# Substitutions in a minibinder against a DUF3211 protein

The target was a DUF3211 domain-containing protein from Sulfolobaceae.

Target sequence: MRVNIKFETSHEREVVFHILSDHTFFFKNFTPFKFIFPSDEENVFYIYGELSSLFSVFPAEAKVRKFVSPVKISYVMLFQPKLIKLPKEKELDMMYMGTEPNGSGKIEINEFLEVLIEYEGEKEKAIVSAIKKTIEKSKREFDEIIRKERIARHI

Starting binder sequence: DIEEEVERFAAAAYRLSGGDREIEIRMIRGFLDQYASNPEQYASEEDVRFAEKAREILEELEQ

A model of the two together, with the target as the first chain:
């Protein structure tokens, strides 16, 4: 499944593109994934989020590899990397009912702030919809989000 | 519920580390470094409380 979105902004595109290449900032502000963990590799990190389907919330975990060039940022995601079997955990809220989806995808941002979302695998519609919905919601406040970040970085 | 979020955080760190304690420690420390590096983004009372709980998890792992 494939979706295209464009950010509209009054900020300079080069500045925005640079800021969006900060994966911690990008995933925090423009995706439904709530935890971002580093790995031993510089351009590799892990994400965790709780995404909704029609009747339940399901966990989604991925290993992400970042590729950055002057004209493109690519976040290549592998959902449910090979994980060890965990010990039994304490029972949790019944809203947490699904298994973690297996799949692969990409979020790609070009120099014109066009965002491509691709995903293939389990819960395809739910994952793409959750990412798309979060980005569309953030578009309403895009210039304010970028303004605050520029101030924090003095740029 | 902060306690529930902290449990989910800990479980995610354990799963994603593949159960390797040193990787788990680095993942949690790296997460906490994001809080330290971005104080304006993580200044809420809830963020502070979450970081404190995550720090406790890290300290237990480092024993």
């Amino acid at each position: 499944m494939r979706v295209n979105i464009k950010f509209e902004t009054s900020h300079e595109r080069e500045v925005v593109f640079h800021i969006l290449s900060d994966h911690t900032f990008f995933f925090k502000n423009f995706t439904p994934f709530k935890f971002i963990f580093p790995s031993d590799e510089e351009n590799v990190f892990y994400i965790y989020g709780e995404l909704s389907s029609l009747f339940s919330v399901f966990p989604a975990e991925a290993k992400v590899r970042k590729f950055v060039s002057p004209v493109k940022i690519s976040y290549v995601m592998l959902f449910q990397p090979k994980l060890i079997k965990l010990p039994k955990e304490k029972e949790l809220d019944m809203m947490y009912m699904g298994t973690e989806p297996n799949g692969s995808g990409k979020i790609e941002i070009n120099e014109f702030l066009e965002v491509l979302i691709e995903y293939e695998g389990e819960k395809e519609k739910a994952i793409v919809s959750a990412i798309k919905k979060t980005i569309e919601k953030s578009k309403r406040e895009f210039d304010e989000i970028i303004r605050k970040e520029r101030i924090a970085r003095h740029i | 519920d902060i306690e529930e979020e902290v449990e989910r955080f800990a479980a995610a760190a354990y799963r994603l580390s593949g159960g390797d304690r040193e990787i788990e420690i680095r993942m949690i420390r790296g997460f906490l470094d994001q809080y330290a590096s971005n104080p304006e983004q993580y200044a809420s009372e809830e963020d502070v409380r979450f970081a404190e709980k995550a720090r406790e998890i890290l300290e237990e792992l480092e024993q």

Every structure and every change in binding described here was predicted by computation, and none was checked by measurement.

## Helix 1 and the target's strands

The first trial changed binder glutamate 5 to aspartate, in helix 1, and computed binding went up. Glu5 had formed a salt bridge with target Lys34. Aspartate, which carries the same charge on a side chain one carbon shorter, kept that bridge but also lay near the negatively charged target Glu50. Like charges normally repel, so the contacts did not explain the gain. The Asp5 design became the reference, the best design so far, on which the next substitution was made and against which it was judged.

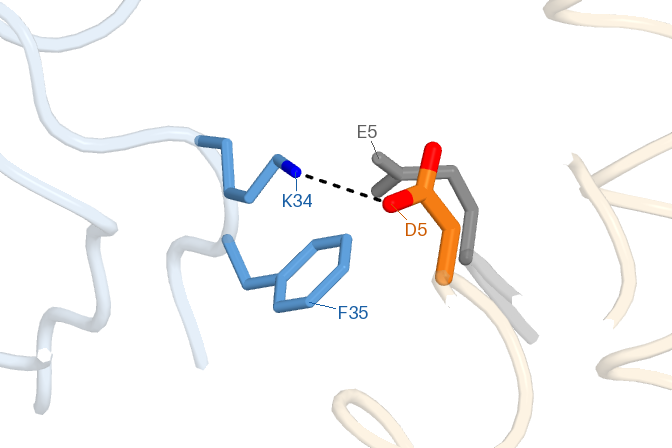
Binder glutamate 5 to aspartate, with the old side chain in gray, the new one in orange, and target Lys34 and Phe35 in blue. Here and below, any dashes link polar atoms that lie close in one sampled model; only those that persist from model to model count as bonds in the text.

Changing alanine 12 to isoleucine, further along the same helix, sent computed binding sharply down. The methyl group of Ala12 had rested against target Phe37 and Tyr48, both on strands, whereas Ile12 touched only Tyr48. Binder Leu16 also lost contact with target Glu61, and a new salt bridge between binder Asp47 and target Lys28 did not compensate. A branched side chain was probably too bulky for a place where the helix lay so close to the target. Ala12 stayed.

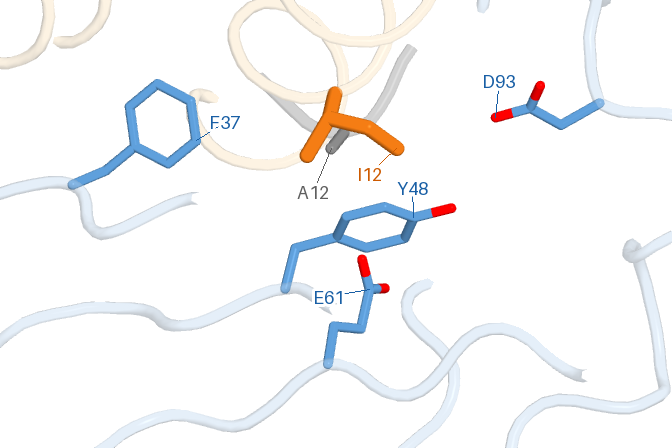
Binder alanine 12 to isoleucine, with target Phe37, Tyr48, Glu61 and Asp93.

The variant that took leucine 16 to phenylalanine, also in helix 1, outperformed the reference in silico. Leu16 had lain against target Phe37, Tyr46, Glu61 and Pro81. Phe16 gave up Pro81, kept the others, and reached target Ile47 and Lys82, while binder Met27 shifted from target Phe37 to Tyr46. A flat, wholly nonpolar ring plausibly filled this partly aromatic site more completely than leucine did. Phe16 was carried forward with Asp5.

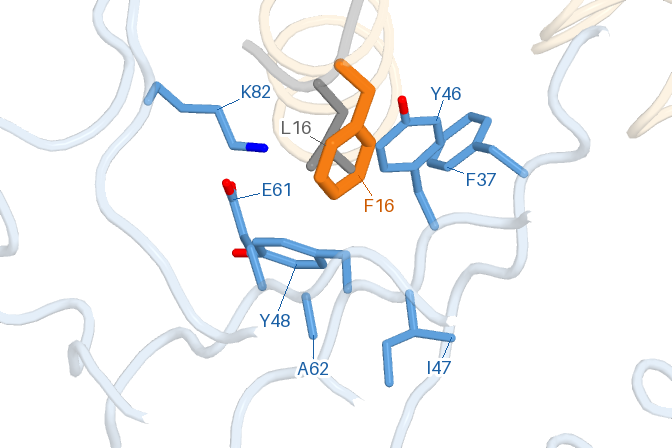
Binder leucine 16 to phenylalanine, among target residues including Phe37, Tyr46, Ile47, Glu61 and Lys82.

## The binder's loop and the nonpolar face of helix 1

In the loop between binder helices 2 and 3, serine 44 to threonine left computed binding about the same. Neither side chain made a lasting contact with the target, so the added methyl group presumably had nothing to act on. The reference kept Ser44.

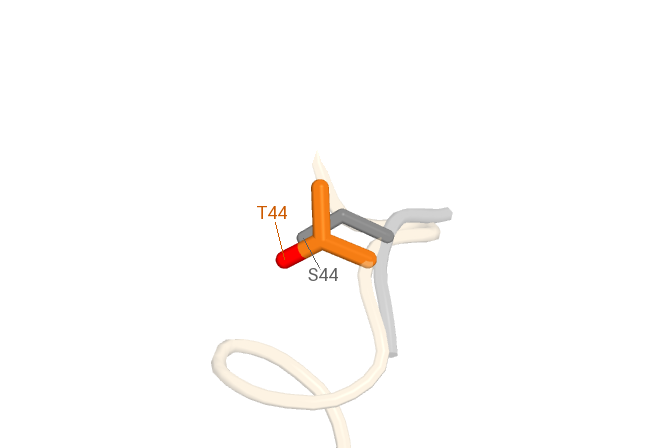
Binder serine 44 to threonine, with no target residue near enough to be drawn.

Back in helix 1, phenylalanine 16 to isoleucine underperformed in silico by a wide margin. Ile16 still met target Phe37 and Tyr46, but not Ile47, Glu61 or Lys82, which the ring had reached. Elsewhere, binder Tyr14 gained contact with target Ile84, binder Arg15 paired with target Glu100, and binder Met27 moved from target Tyr46 back to Phe37. Isoleucine is hydrophobic, but it is smaller and branches next to the backbone, which suggested that shape and reach mattered at this site too. Phe16 was retained.

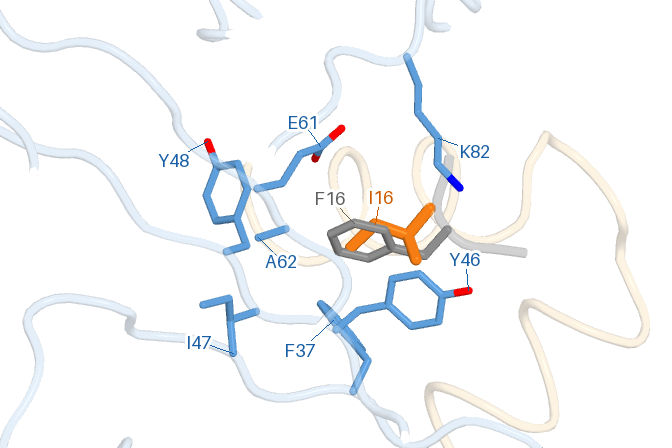
Binder phenylalanine 16 to isoleucine, with target residues including Phe37, Tyr46, Ile47, Glu61 and Lys82.

The next trial changed phenylalanine 9 to tyrosine in helix 1, and computed binding went far down. Phe9 had sat against target Phe35 and Phe37. The variant could not be placed reliably on the target, so there were no new contacts to compare. Tyrosine adds only a hydroxyl group, and one possible reading was that this nonpolar site had neither room nor a hydrogen-bond partner for it. The substitution was dropped.

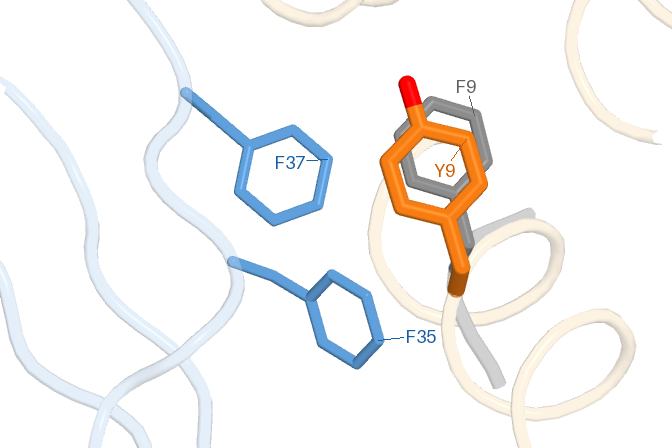
Binder phenylalanine 9 to tyrosine, beside target Phe35 and Phe37.

At the same position, phenylalanine 9 to alanine sent computed binding up. Ala9 kept the contact with target Phe35 and touched Tyr48 in place of Phe37. Its neighbors adjusted as well: binder Val6 met target Phe35, binder Met27 regained target Phe37, and binder Arg15 formed a salt bridge with target Glu100. In exchange, binder Asp5 lost its bridge to target Lys34, and binder Ala12 lost target Phe37.

Removing the ring may have relieved crowding and let other side chains settle against the target, an idea that also fitted the tyrosine result. Ala9 joined Asp5 and Phe16 in the reference.

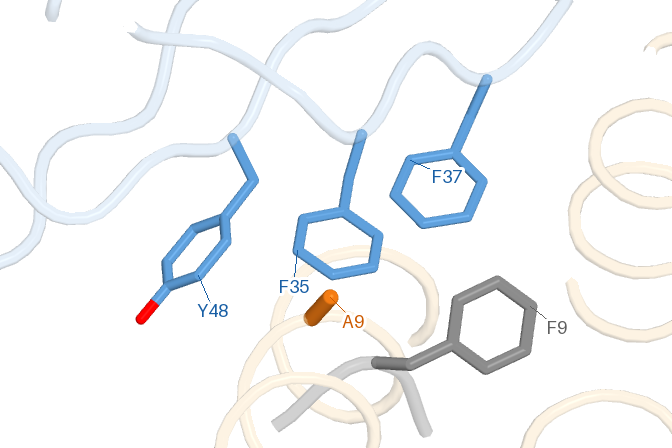
Binder phenylalanine 9 to alanine, with target Phe35, Phe37 and Tyr48.

Taking tyrosine 42 to glutamate, in the binder's loop, gave a design that greatly underperformed in silico. Tyr42 had leaned on Lys28 in a target helix, whereas Glu42 held no stable contact with the target. Glutamate might have seemed a natural partner for lysine, but no salt bridge appeared. An aromatic ring can lie along the hydrocarbon part of a lysine side chain, and losing such packing was a likely cause of the drop. Tyr42 remained.

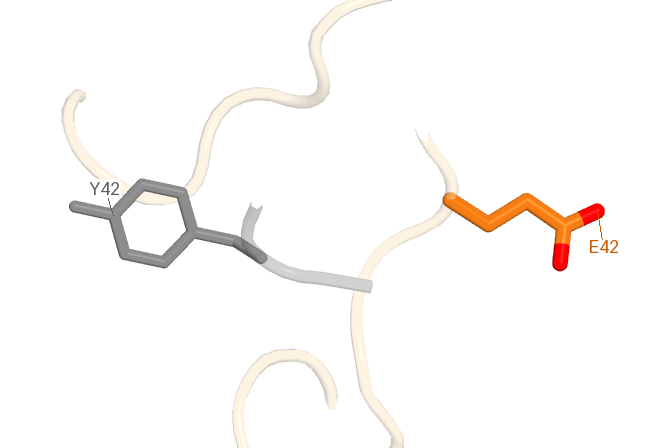
Binder tyrosine 42 to glutamate, with the old binder laid onto the new pose and no target residue close enough to be drawn.

## Contacts across the target's loops and strands

Computed binding was essentially unchanged by arginine 8 to histidine, in helix 1. Arg8 had packed against target Tyr48 and Tyr96 and formed a salt bridge with target Glu50. His8 preserved that packing and made hydrogen bonds to target Glu50 and Asp93 instead. One set of polar interactions apparently stood in for the other, and the reference kept Arg8.

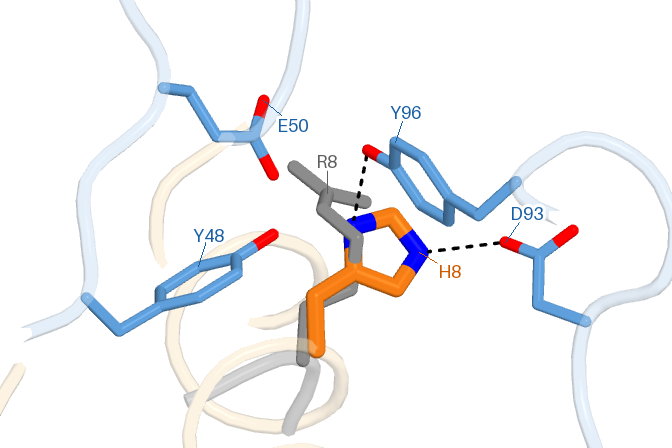
Binder arginine 8 to histidine, with target Tyr48, Glu50, Asp93 and Tyr96.

A turn along the helix, alanine 11 to tyrosine performed on a par with the reference in silico. Ala11 had only grazed target Asp93. Tyr11 spread over target loop residues Leu86, Lys90 and Leu92 and hydrogen-bonded to the backbone of Lys90. Binder Gln34 and Tyr35 also met target Lys28, and binder Asn38 made a hydrogen bond to the backbone of target Lys148. Why the larger interface brought no predicted benefit was not evident from the contacts. Ala11 stayed.

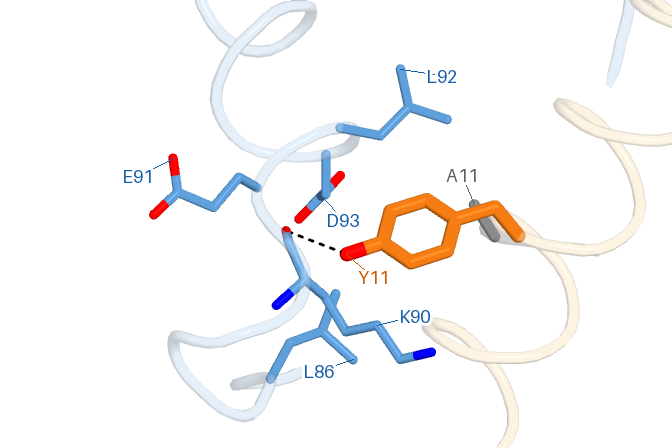
Binder alanine 11 to tyrosine, beside target Leu86, Lys90, Glu91, Leu92 and Asp93.

In helix 2, methionine 27 to leucine left computed binding level. Both side chains lay against target Phe37 and Tyr46, and the only addition was a contact between binder Arg15 and target Lys82. The site seemed to accept either medium-sized hydrophobic residue. Met27 was kept.

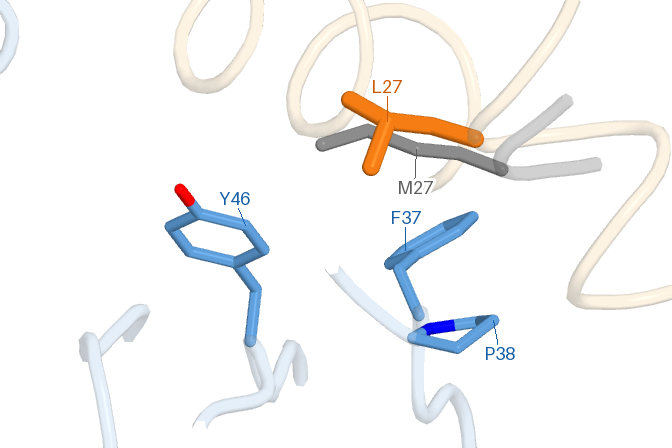
Binder methionine 27 to leucine, with target Phe37, Pro38 and Tyr46.

With phenylalanine 50 to tryptophan, in helix 3, computed binding went down. Binder Phe50 had contacted target Phe35, and Trp50 kept that partner while adding target Lys34. No lost contact accounted for the decline, although the larger ring may have fitted less comfortably. The reference retained Phe50.

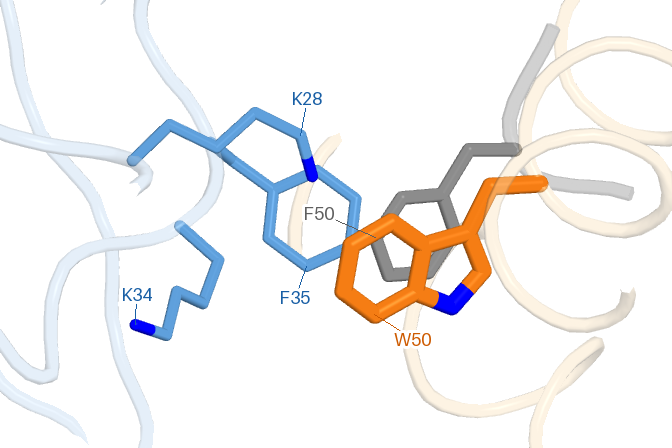
Binder phenylalanine 50 to tryptophan, near target Lys28, Lys34 and Phe35.

Changing tyrosine 14 to histidine, in helix 1, made no clear difference to computed binding. Tyr14 had rested on target Leu86 and Pro87, while His14 merely brushed target Glu89. Together with the trial at binder position 11, this suggested that packing on this target loop counted for little, since neither adding nor removing it shifted the prediction much. Tyr14 stayed.

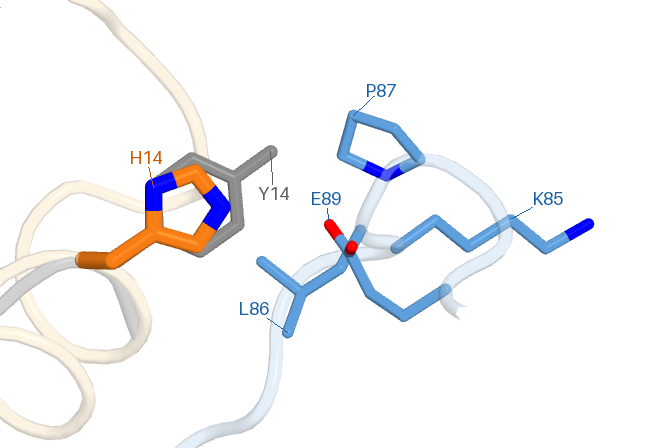
Binder tyrosine 14 to histidine, with target Lys85, Leu86, Pro87 and Glu89.

## The surface around target Phe37

Computed binding went steeply down when a trial took phenylalanine 16 to threonine in helix 1. In the reference, Phe16 lay against target Phe37, Tyr46, Ile47, Glu61 and Ala62. No dependable bound arrangement emerged for the variant, so any explanation was tentative. Threonine branches like isoleucine but is smaller and polar, and it probably could not cover the surface that the ring had buried. The reference was unchanged.

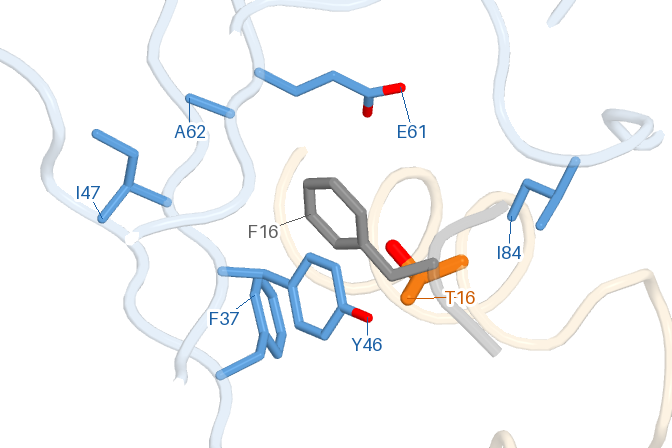
Binder phenylalanine 16 to threonine, with target Phe37, Tyr46, Ile47, Glu61, Ala62 and Ile84.

At the same site, phenylalanine 16 to tyrosine heavily underperformed in silico. The position of this variant on the target was also uncertain, leaving it unknown whether any contacts of Phe16 survived. An aromatic ring alone was apparently not enough, perhaps because the added hydroxyl clashed or was buried without a partner. Phe16 again stayed.

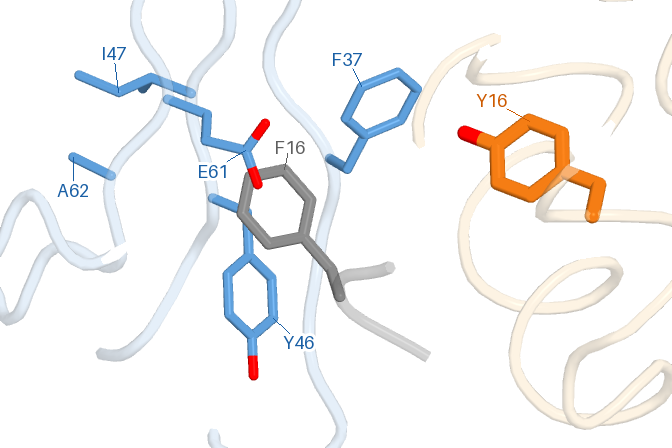
Binder phenylalanine 16 to tyrosine, with the variant laid onto the earlier design's pose beside target Phe37, Tyr46, Ile47, Glu61 and Ala62.

In helix 2, phenylalanine 31 to isoleucine outperformed the reference in silico. Phe31 had touched target Phe35 and Phe37, whereas Ile31 sat against Phe37 and Pro38. Helix 3 became more involved, with binder Glu46 reaching target Phe35 and binder Phe50 reaching target Phe37. Meanwhile helix 1 gave up the contacts of binder Val6, Arg8 and Phe16 with target Phe35, Tyr48 and Ile47, respectively. As at position 9, a smaller nonpolar side chain may have let the helices seat better around the target's rings. Ile31 was carried forward.

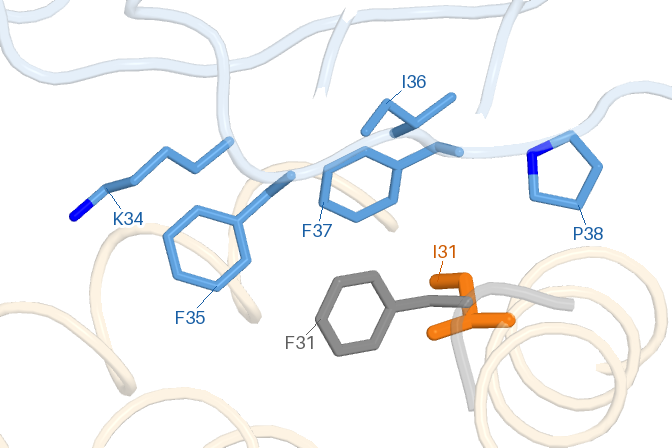
Binder phenylalanine 31 to isoleucine, with target Lys34, Phe35, Ile36, Phe37 and Pro38.

## The interface as a whole

The best design combined glutamate 5 to aspartate, phenylalanine 9 to alanine, leucine 16 to phenylalanine and phenylalanine 31 to isoleucine. It far outperformed the starting design in silico, and its interface was predicted with confidence.

Final binder sequence: DIEEDVERAAAAAYRFSGGDREIEIRMIRGILDQYASNPEQYASEEDVRFAEKAREILEELEQ

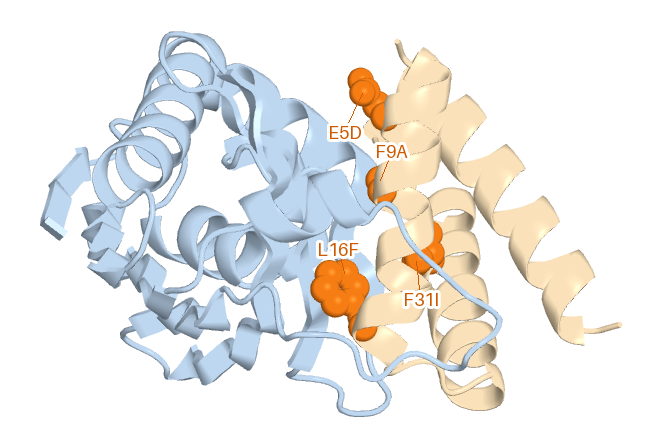
The whole final complex, with the target in pale blue, the binder in pale orange, and the side chains that differ from the start as orange spheres.

The predictions favored a close nonpolar fit to the aromatic residues on the target's strands, Phe35, Phe37, Tyr46 and Tyr48. Binder position 16 did best with phenylalanine, less well with leucine, and far worse with isoleucine, threonine or tyrosine. Elsewhere on that surface the smaller option was preferred: alanine at binder positions 9 and 12, isoleucine over phenylalanine at 31, and phenylalanine over tryptophan at 50. Position 27 accepted methionine or leucine.

Around this center, the predictions favored binder Tyr42 against target Lys28 and, for unclear reasons, aspartate at binder position 5. Arginine and histidine served about equally at binder position 8, opposite target Glu50, and the substitutions tried at 11, 14 and 44 mattered little. The changes to avoid, as computed, were adding bulk at binder positions 9, 12 or 50, trading Tyr42 for glutamate, and giving up the plain phenyl ring at position 16.